Mutational analysis of a minibinder designed against a thioredoxin family protein

The target is a thioredoxin family protein from Lyngbya confervoides.

Target sequence (possibly a single domain): MPVLVSFWAPWCGLCRIVEPMLQQFHATSAPALKLVKINADENLSLARLYQLKSIPALFLFVQGELVYRQDLLGDRHHIQASLAELVNCLGLVAR

Starting minibinder: GPNSESPEAALQVLRFMLRQAREAKKQGKLSKKEIKKAMKQAKEDLKKEFGDVDFSDFDKAVEEVLQ

Predicted complex (target, then binder):
Amino acid sequence: MPVLVSFWAPWCGLCRIVEPMLQQFHATSAPALKLVKINADENLSLARLYQLKSIPALFLFVQGELVYRQDLLGDRHHIQASLAELVNCLGLVAR
Amino acid sequence: GPNSESPEAALQVLRFMLRQAREAKKQGKLSKKEIKKAMKQAKEDLKKEFGDVDFSDFDKAVEEVLQ
């Protein structure tokens, strides 16, 4: 089962835009995907460990390996582009 | 969320995170206290999404890293 980890924080305004986009993506394009949210504000050590450039950040794990990472999501267009890349990573070209 | 049929997926993500934390500790980039806090929060977040997961082996692995 693929796991998509979304790093978020309470101070992150863009994270409020990302959340509904991820829920829609999960429901319509990738229902077999497990979506996980990690509060990076309470996990500063994890943010430092991965050297996250910004929040929100998206990590895709397949069979325990990190196969996709995006941590430079500056606006809605970057989020949309990242979701399109996830479709390609998962082979989800049609529903 | 509802029962996941793949609790192994949660443990695989946690093991990856612990491997990275172990390497960061070895390089002096993370302290034992930071790792303990990070792993505790990651377990709580994954438990919310995967439900009942047996963390006993992961907890032992964390303690080995913290020693």
């Amino acid at each position: 089962m693929p796991v998509l980890v979304s790093f978020w924080a309470p101070w992150c305004g863009l994270c409020r835009i990302v959340e509904p986009m991820l829920q829609q993506f999960h429901a319509t394009s990738a229902p077999a995907l497990k979506l996980v949210k990690i509060n990076a504000d309470e996990n500063l050590s994890l943010a430092r460990l991965y050297q996250l450039k910004s929040i929100p950040a998206l990590f895709l794990f397949v069979q325990g390996e990190l196969v996709y990472r995006q941590d430079l999501l500056g606006d809605r267009h970057h989020i949309q582009a990242s979701l399109a890349e996830l479709v390609n990573c998962l082979g989800l070209v049609a529903r | 969320g509802p029962n996941s049929e793949s609790p192994e997926a949660a443990l695989q993500v946690l093991r990856f995170m612990l491997r990275q934390a172990r390497e960061a500790k070895k390089q002096g980039k993370l302290s034992k206290k930071e790792i303990k806090k990070a792993m505790k929060q990651a377990k709580e977040d994954l438990k919310k999404e995967f439900g009942d997961v047996d963390f006993s082996d992961f907890d032992k692995a964390v303690e080995e890293v913290l020693q």

All structures and effects on binding described here are computed predictions, not measurements.

(1) E34L, in the binder's second helix, leaves predicted binding unchanged. The glutamate forms a salt bridge with target R48, whereas the leucine has only a backbone hydrogen bond to target S45. The charge pair therefore seems dispensable, and the starting design remains the reference.

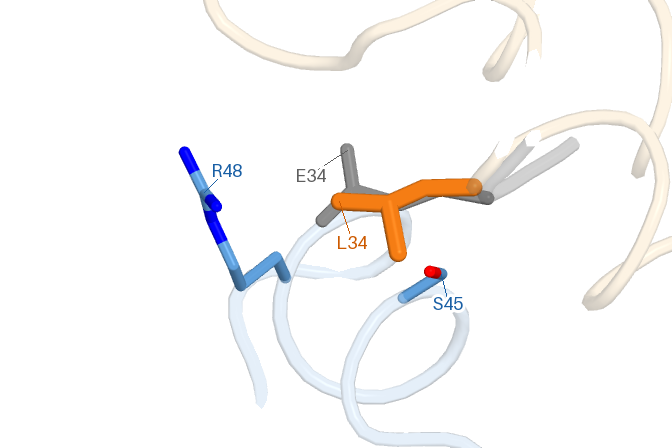
E34L near target S45 and R48, with the old side chain in gray, the new one in orange and target residues in blue. Each close-up shows one of several predicted models, with close polar atoms joined by dashes; the discussion ignores those that don't recur across predictions.

(2) F16Y, in the first helix, greatly improves predicted binding. Both rings rest against target Y50, F61 and L66, a hydrophobic surface suited to an aromatic side chain, and binder A38 gains contact with target S45. No hydrogen bond appears for the added hydroxyl, so the contacts do not explain the size of the gain. This mutant becomes the reference.

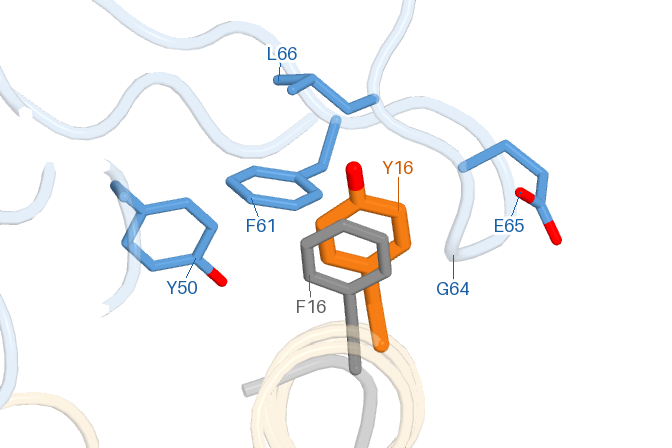
F16Y with target Y50, F61, G64, E65 and L66.

(3) V13L with F50L comes out far behind in the prediction. In the first helix, L13 keeps target F61, trades V3 for V5 and makes a backbone hydrogen bond to target Y50. At the end of the second helix, L50 meets target V36 in place of V3 and K34. The binder shifts, and its K29 and L30 lose target R48. The altered shapes may seat the helices less well, but this mutant cannot separate the two mutations, and neither is kept.

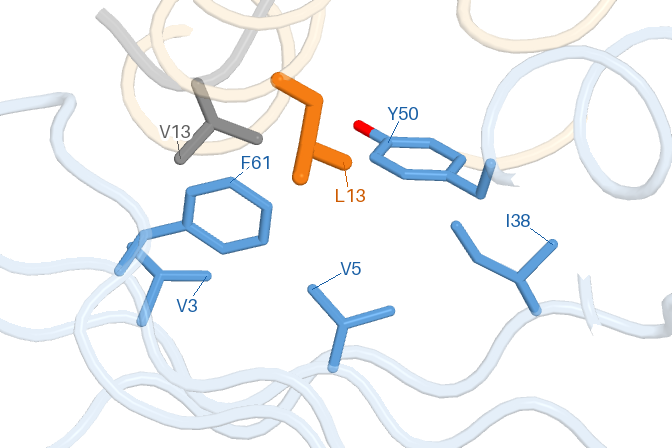
V13L with target V3, V5, I38, Y50 and F61.

(4) With D45E, in the second helix, predicted binding is improved. The aspartate touches target I38; the glutamate keeps this contact and also reaches target N43, to which it hydrogen bonds. Nearby, binder Q41 gains hydrogen bonds to the backbone of target S45 and L46, and binder A42 replaces A38 against that leucine. The extra reach appears to outweigh the approach to a like charge, target E42. The reference now carries Y16 and E45.

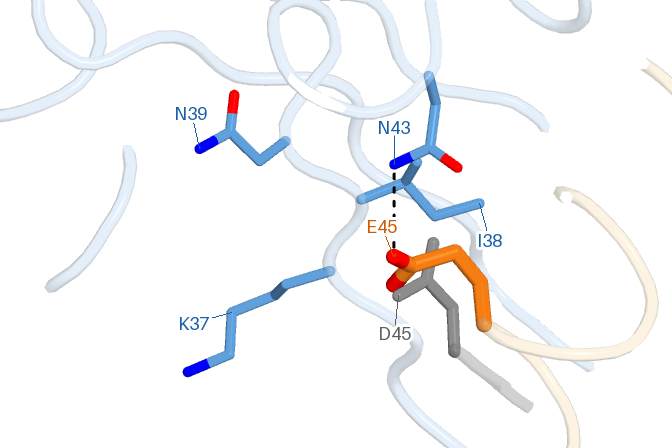
D45E with target K37, I38, N39 and N43.

(5) A9M combined with E45D is predicted to be severely damaging. The mutant cannot be placed reliably on the target, so its contacts are unknown. E45D undoes the preceding gain, while A9M puts a long side chain in the first helix where alanine only grazes target M1 and V3. Crowding there is possible but unproven, and the reference stands.

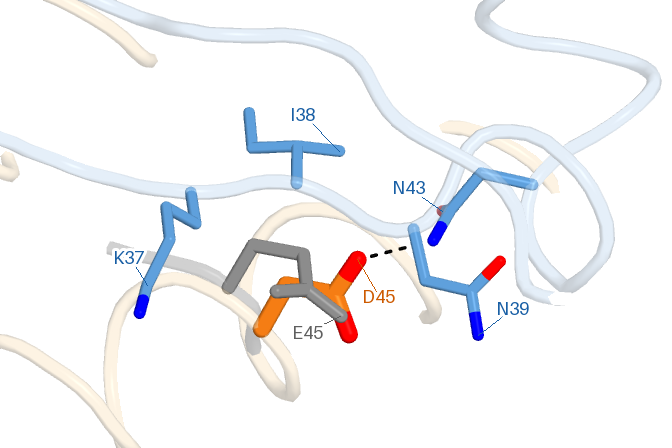
E45D with target K37, I38, N39 and N43.

(6) F50L on its own reduces predicted binding. The phenylalanine lies against target V3 and K34, whereas the leucine touches K34 and V36 and leaves V3. Hydrophobicity alone seems insufficient, perhaps because a flat ring fits this stretch of the target's strands better. The mutation, which probably contributed to the loss in mutant 3, is dropped.

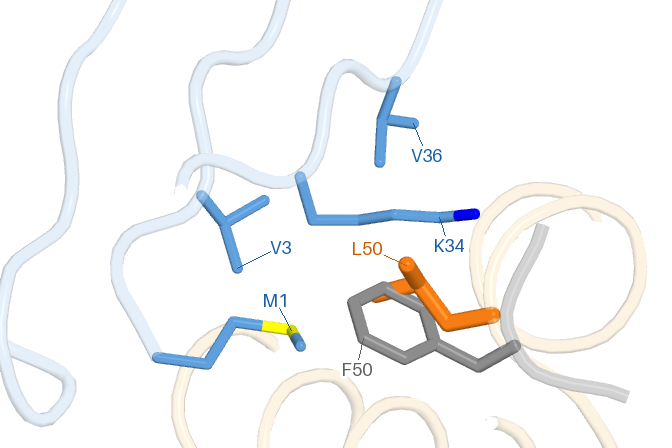
F50L with target M1, V3, K34 and V36.

(7) The F50D mutant comes out behind in the prediction. Aspartate forms a salt bridge with target K34 but gives up the ring's nonpolar contact with that residue and with target V3. The charge pair apparently does not repay the lost packing, and the reference keeps F50.

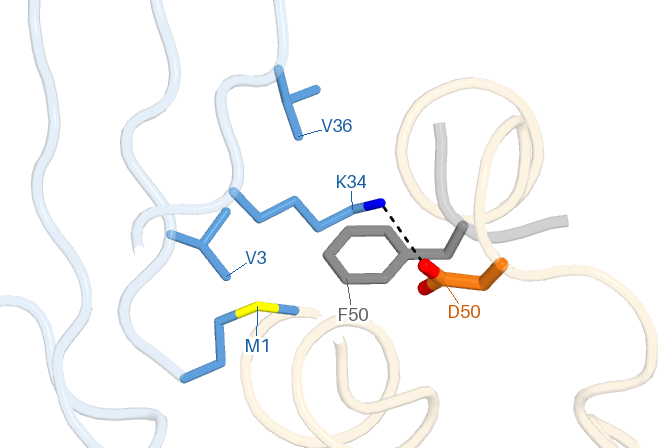
F50D with target M1, V3, K34 and V36.

(8) Predicted binding is sharply reduced by Q41N together with F50W. In the second helix, the shorter N41 touches target N43 and L46 but lacks the glutamine's hydrogen bonds to the backbone of target S45 and L46. W50 retains target V3 and K34 and adds V36, while binder E49 gains a salt bridge to K34. The missing hydrogen bonds are a plausible cause, although the larger ring may also fit poorly. Neither mutation is carried forward.

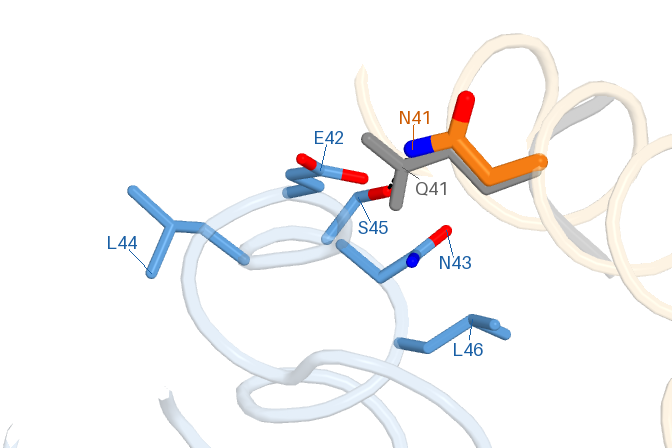
Q41N with target E42, N43, L44, S45 and L46.

(9) F50Q is predicted to be strongly damaging. The glutamine loses target V3 and only brushes K34, and binder Q12 loses contact with target G64. As with leucine and aspartate, the loss accompanies departure from V3, which suggests that covering this valine matters. The reference is retained.

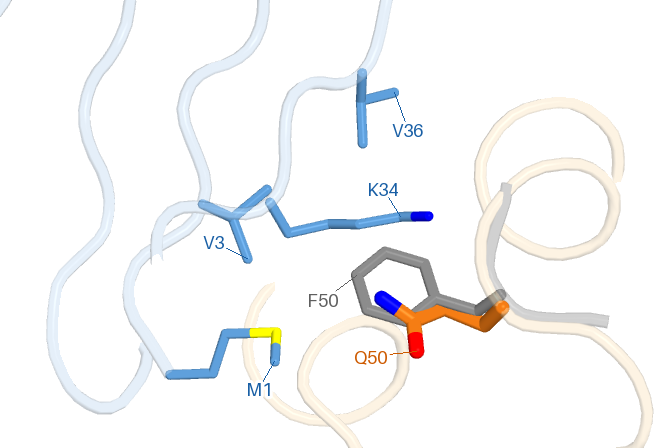
F50Q with target M1, V3, K34 and V36.

(10) Y16M with A42Y falls far behind the reference in the prediction. M16 keeps target F61 but exchanges Y50 and L66 for V3 and G64. In the second helix, where alanine touches only target L46, Y42 extends to I38 and N43 as well. The binder moves, separating its Q12 from target Q63 and G64 and its V13 from target V3. The bulk of Y42 may force this displacement, though the methionine cannot be excluded, and both are discarded.

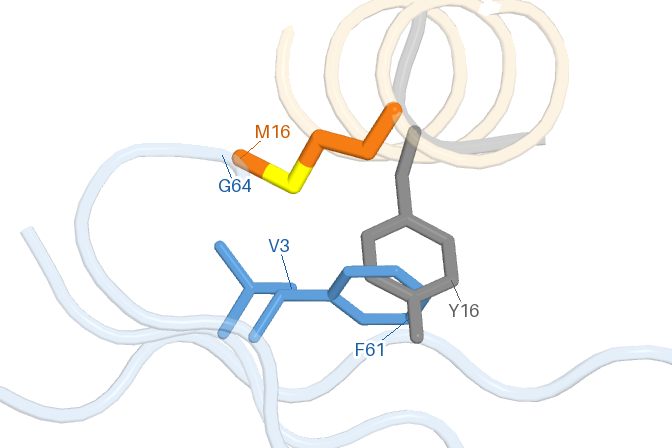
Y16M with target V3, F61 and G64, the old binder being superimposed on the new pose.

(11) Y16S with K29R gives a large improvement in predicted binding. S16 gives up target Y50 and L66, stays against F61 and hydrogen bonds to the backbone of G64. Binder R19 now bonds to that backbone too, and binder Q20 settles against target L49 and Y50, possibly using room vacated by the ring. In the loop between the helices, K29 hardly reaches target R48 and Q51, whereas R29 hydrogen bonds to Q51 and to the backbone of target R48 and L49. Either mutation could account for the gain. The mutant, carrying S16, R29 and E45, becomes the reference.

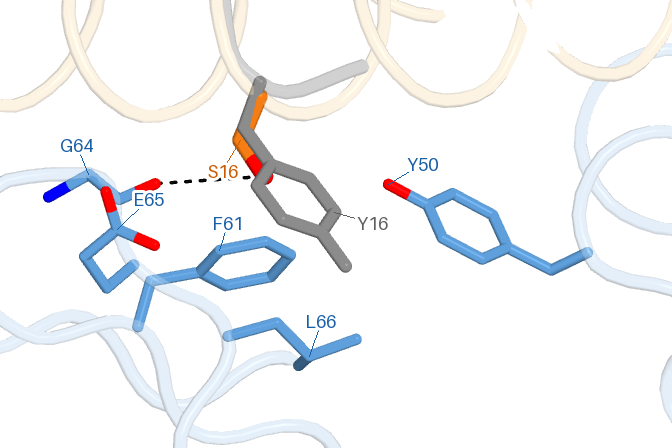
Y16S with target Y50, F61, G64, E65 and L66.

(12) Q20S, in the first helix, is predicted to be tolerated. Serine touches target L49 and Y50 as glutamine does, although binder M17 loses target L46 and binder A38 loses target L49. A long side chain seems unnecessary here, but with no gain the reference keeps Q20.

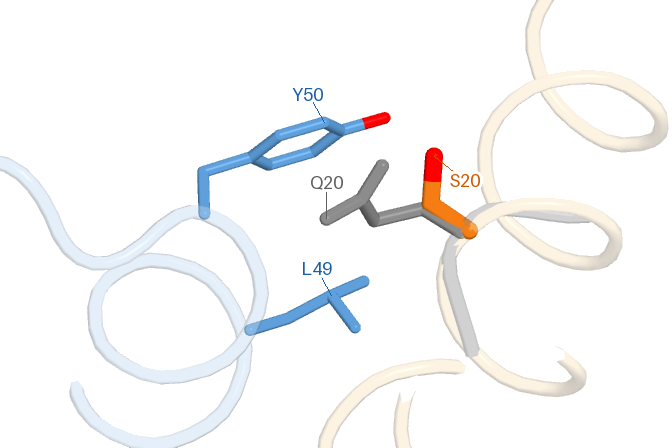
Q20S with target L49 and Y50.

(13) S6E with G51P has no appreciable effect on predicted binding. Near the start of the first helix, E6 reaches target M1, which the serine does not steadily touch. Position 51, in the loop after the second helix, has no lasting target contact as either glycine or proline. Both sites appear peripheral, and neither mutation is adopted.

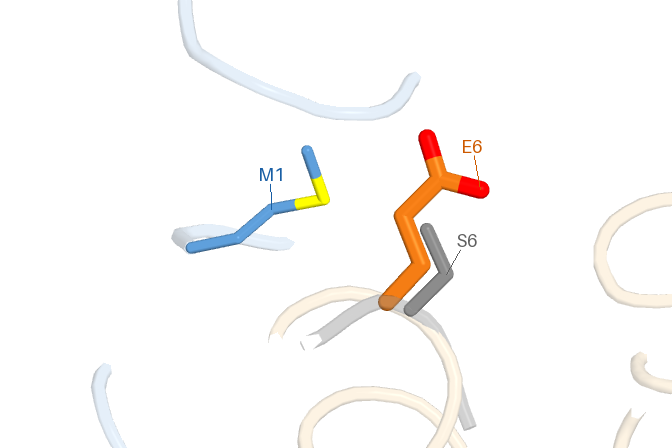
S6E with target M1.

(14) Predicted binding is unchanged by M39I, in the second helix. The methionine only skims target L49, and the isoleucine makes no persistent contact with the target. Binder Q20 gains a hydrogen bond to the backbone of target L49, without evident benefit. Position 39 seems to contribute little, and the reference stays.

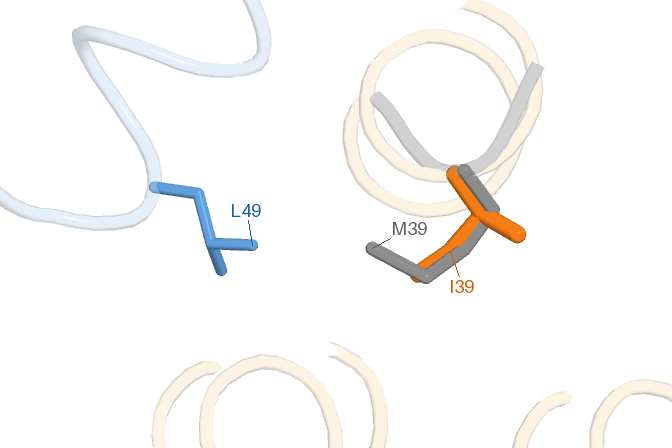
M39I with target L49.

(15) R29K with Q41E comes out level in the prediction. The lysine loses the arginine's hydrogen bonds and scarcely touches target Q51, while E41 preserves the glutamine's contacts with target N43 and S45 and its hydrogen bonds to the backbone of S45 and L46. Unless Q41E masks a loss, R29 matters less than its contacts imply, which points to Y16S as the main source of the gain in mutant 11. The reference keeps R29 and Q41.

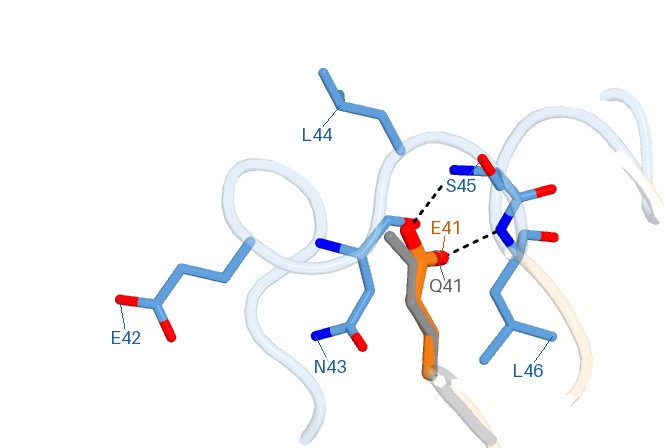
Q41E with target E42, N43, L44, S45 and L46.

(16) S6A is predicted to be neutral. Alanine gains a contact with target M1 that serine lacks, as glutamate does in mutant 13, again with no advantage. Touching the target's N-terminus from this position seems to add little, so S6 is retained.

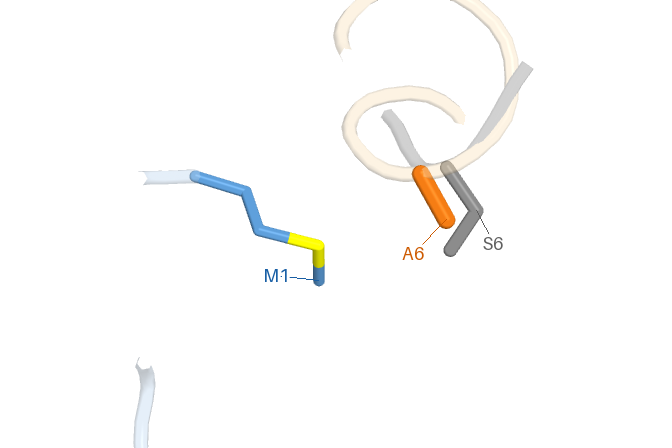
S6A with target M1.

(17) For A38S with E49D, both in the second helix, predicted binding is essentially unchanged. S38 lies against target S45 and L49 as the alanine does. D49 keeps the glutamate's contact with target V36 and the backbone hydrogen bond to target K34. These conservative replacements apparently preserve the local fit, and the reference is not replaced.

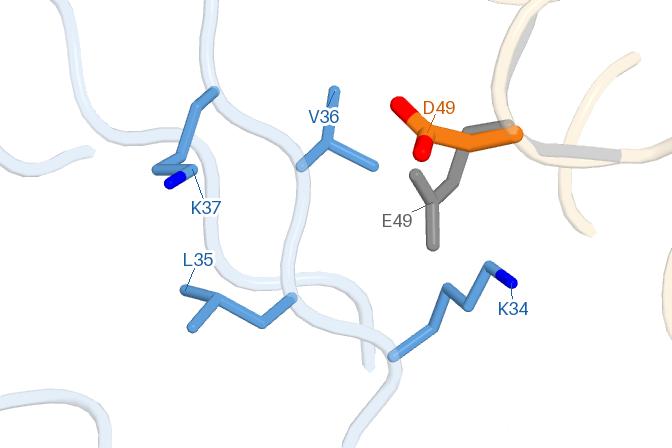
E49D with target K34, L35, V36 and K37.

The best design overall is mutant 11, which differs from the start by F16S, K29R and D45E. Its predicted binding is greatly improved, and its interface is modelled with confidence.

Final minibinder: GPNSESPEAALQVLRSMLRQAREAKKQGRLSKKEIKKAMKQAKEELKKEFGDVDFSDFDKAVEEVLQ

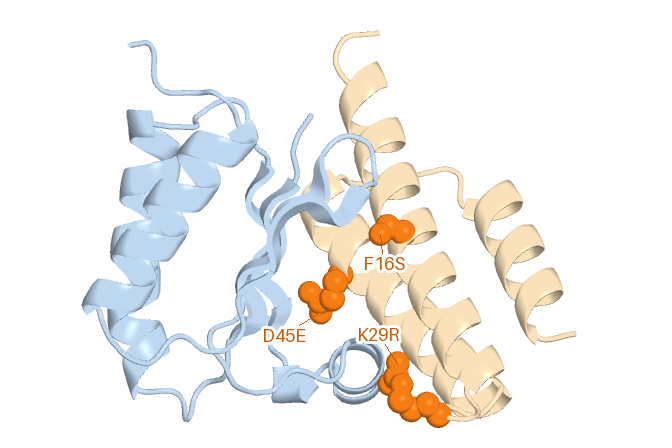
The final complex, with the target in pale blue, the binder in pale orange and side chains that differ from the start as orange spheres.

The predictions favor a binder that covers the target's hydrophobic strand residues and hydrogen bonds to the polar groups around them. Phenylalanine is preferred at binder position 50, against target V3 and K34, while binder V13 covers target V3 and F61, and binder L46 covers target V36. At position 16, tyrosine is favored over phenylalanine, yet a ring is not required: the best design, which also carries R29, uses a small serine that bonds to the backbone of target G64, with binder R19 pairing with target E65 alongside.

Along the second helix, the predictions favor polar side chains with enough reach: glutamate at 45 for target N43, and glutamine or probably glutamate at 41 for the backbone of target S45 and L46. Binder positions 6, 20, 29, 34, 38, 39, 49 and 51 tolerate the replacements tried, several of them only in pairs. The changes to avoid are leucine, aspartate or glutamine at 50 and the shorter aspartate at 45. Larger residues at 9, 13 and 42, methionine at 16, asparagine at 41 and tryptophan at 50 are also suspect, although each appears only in a double mutant and cannot be blamed alone.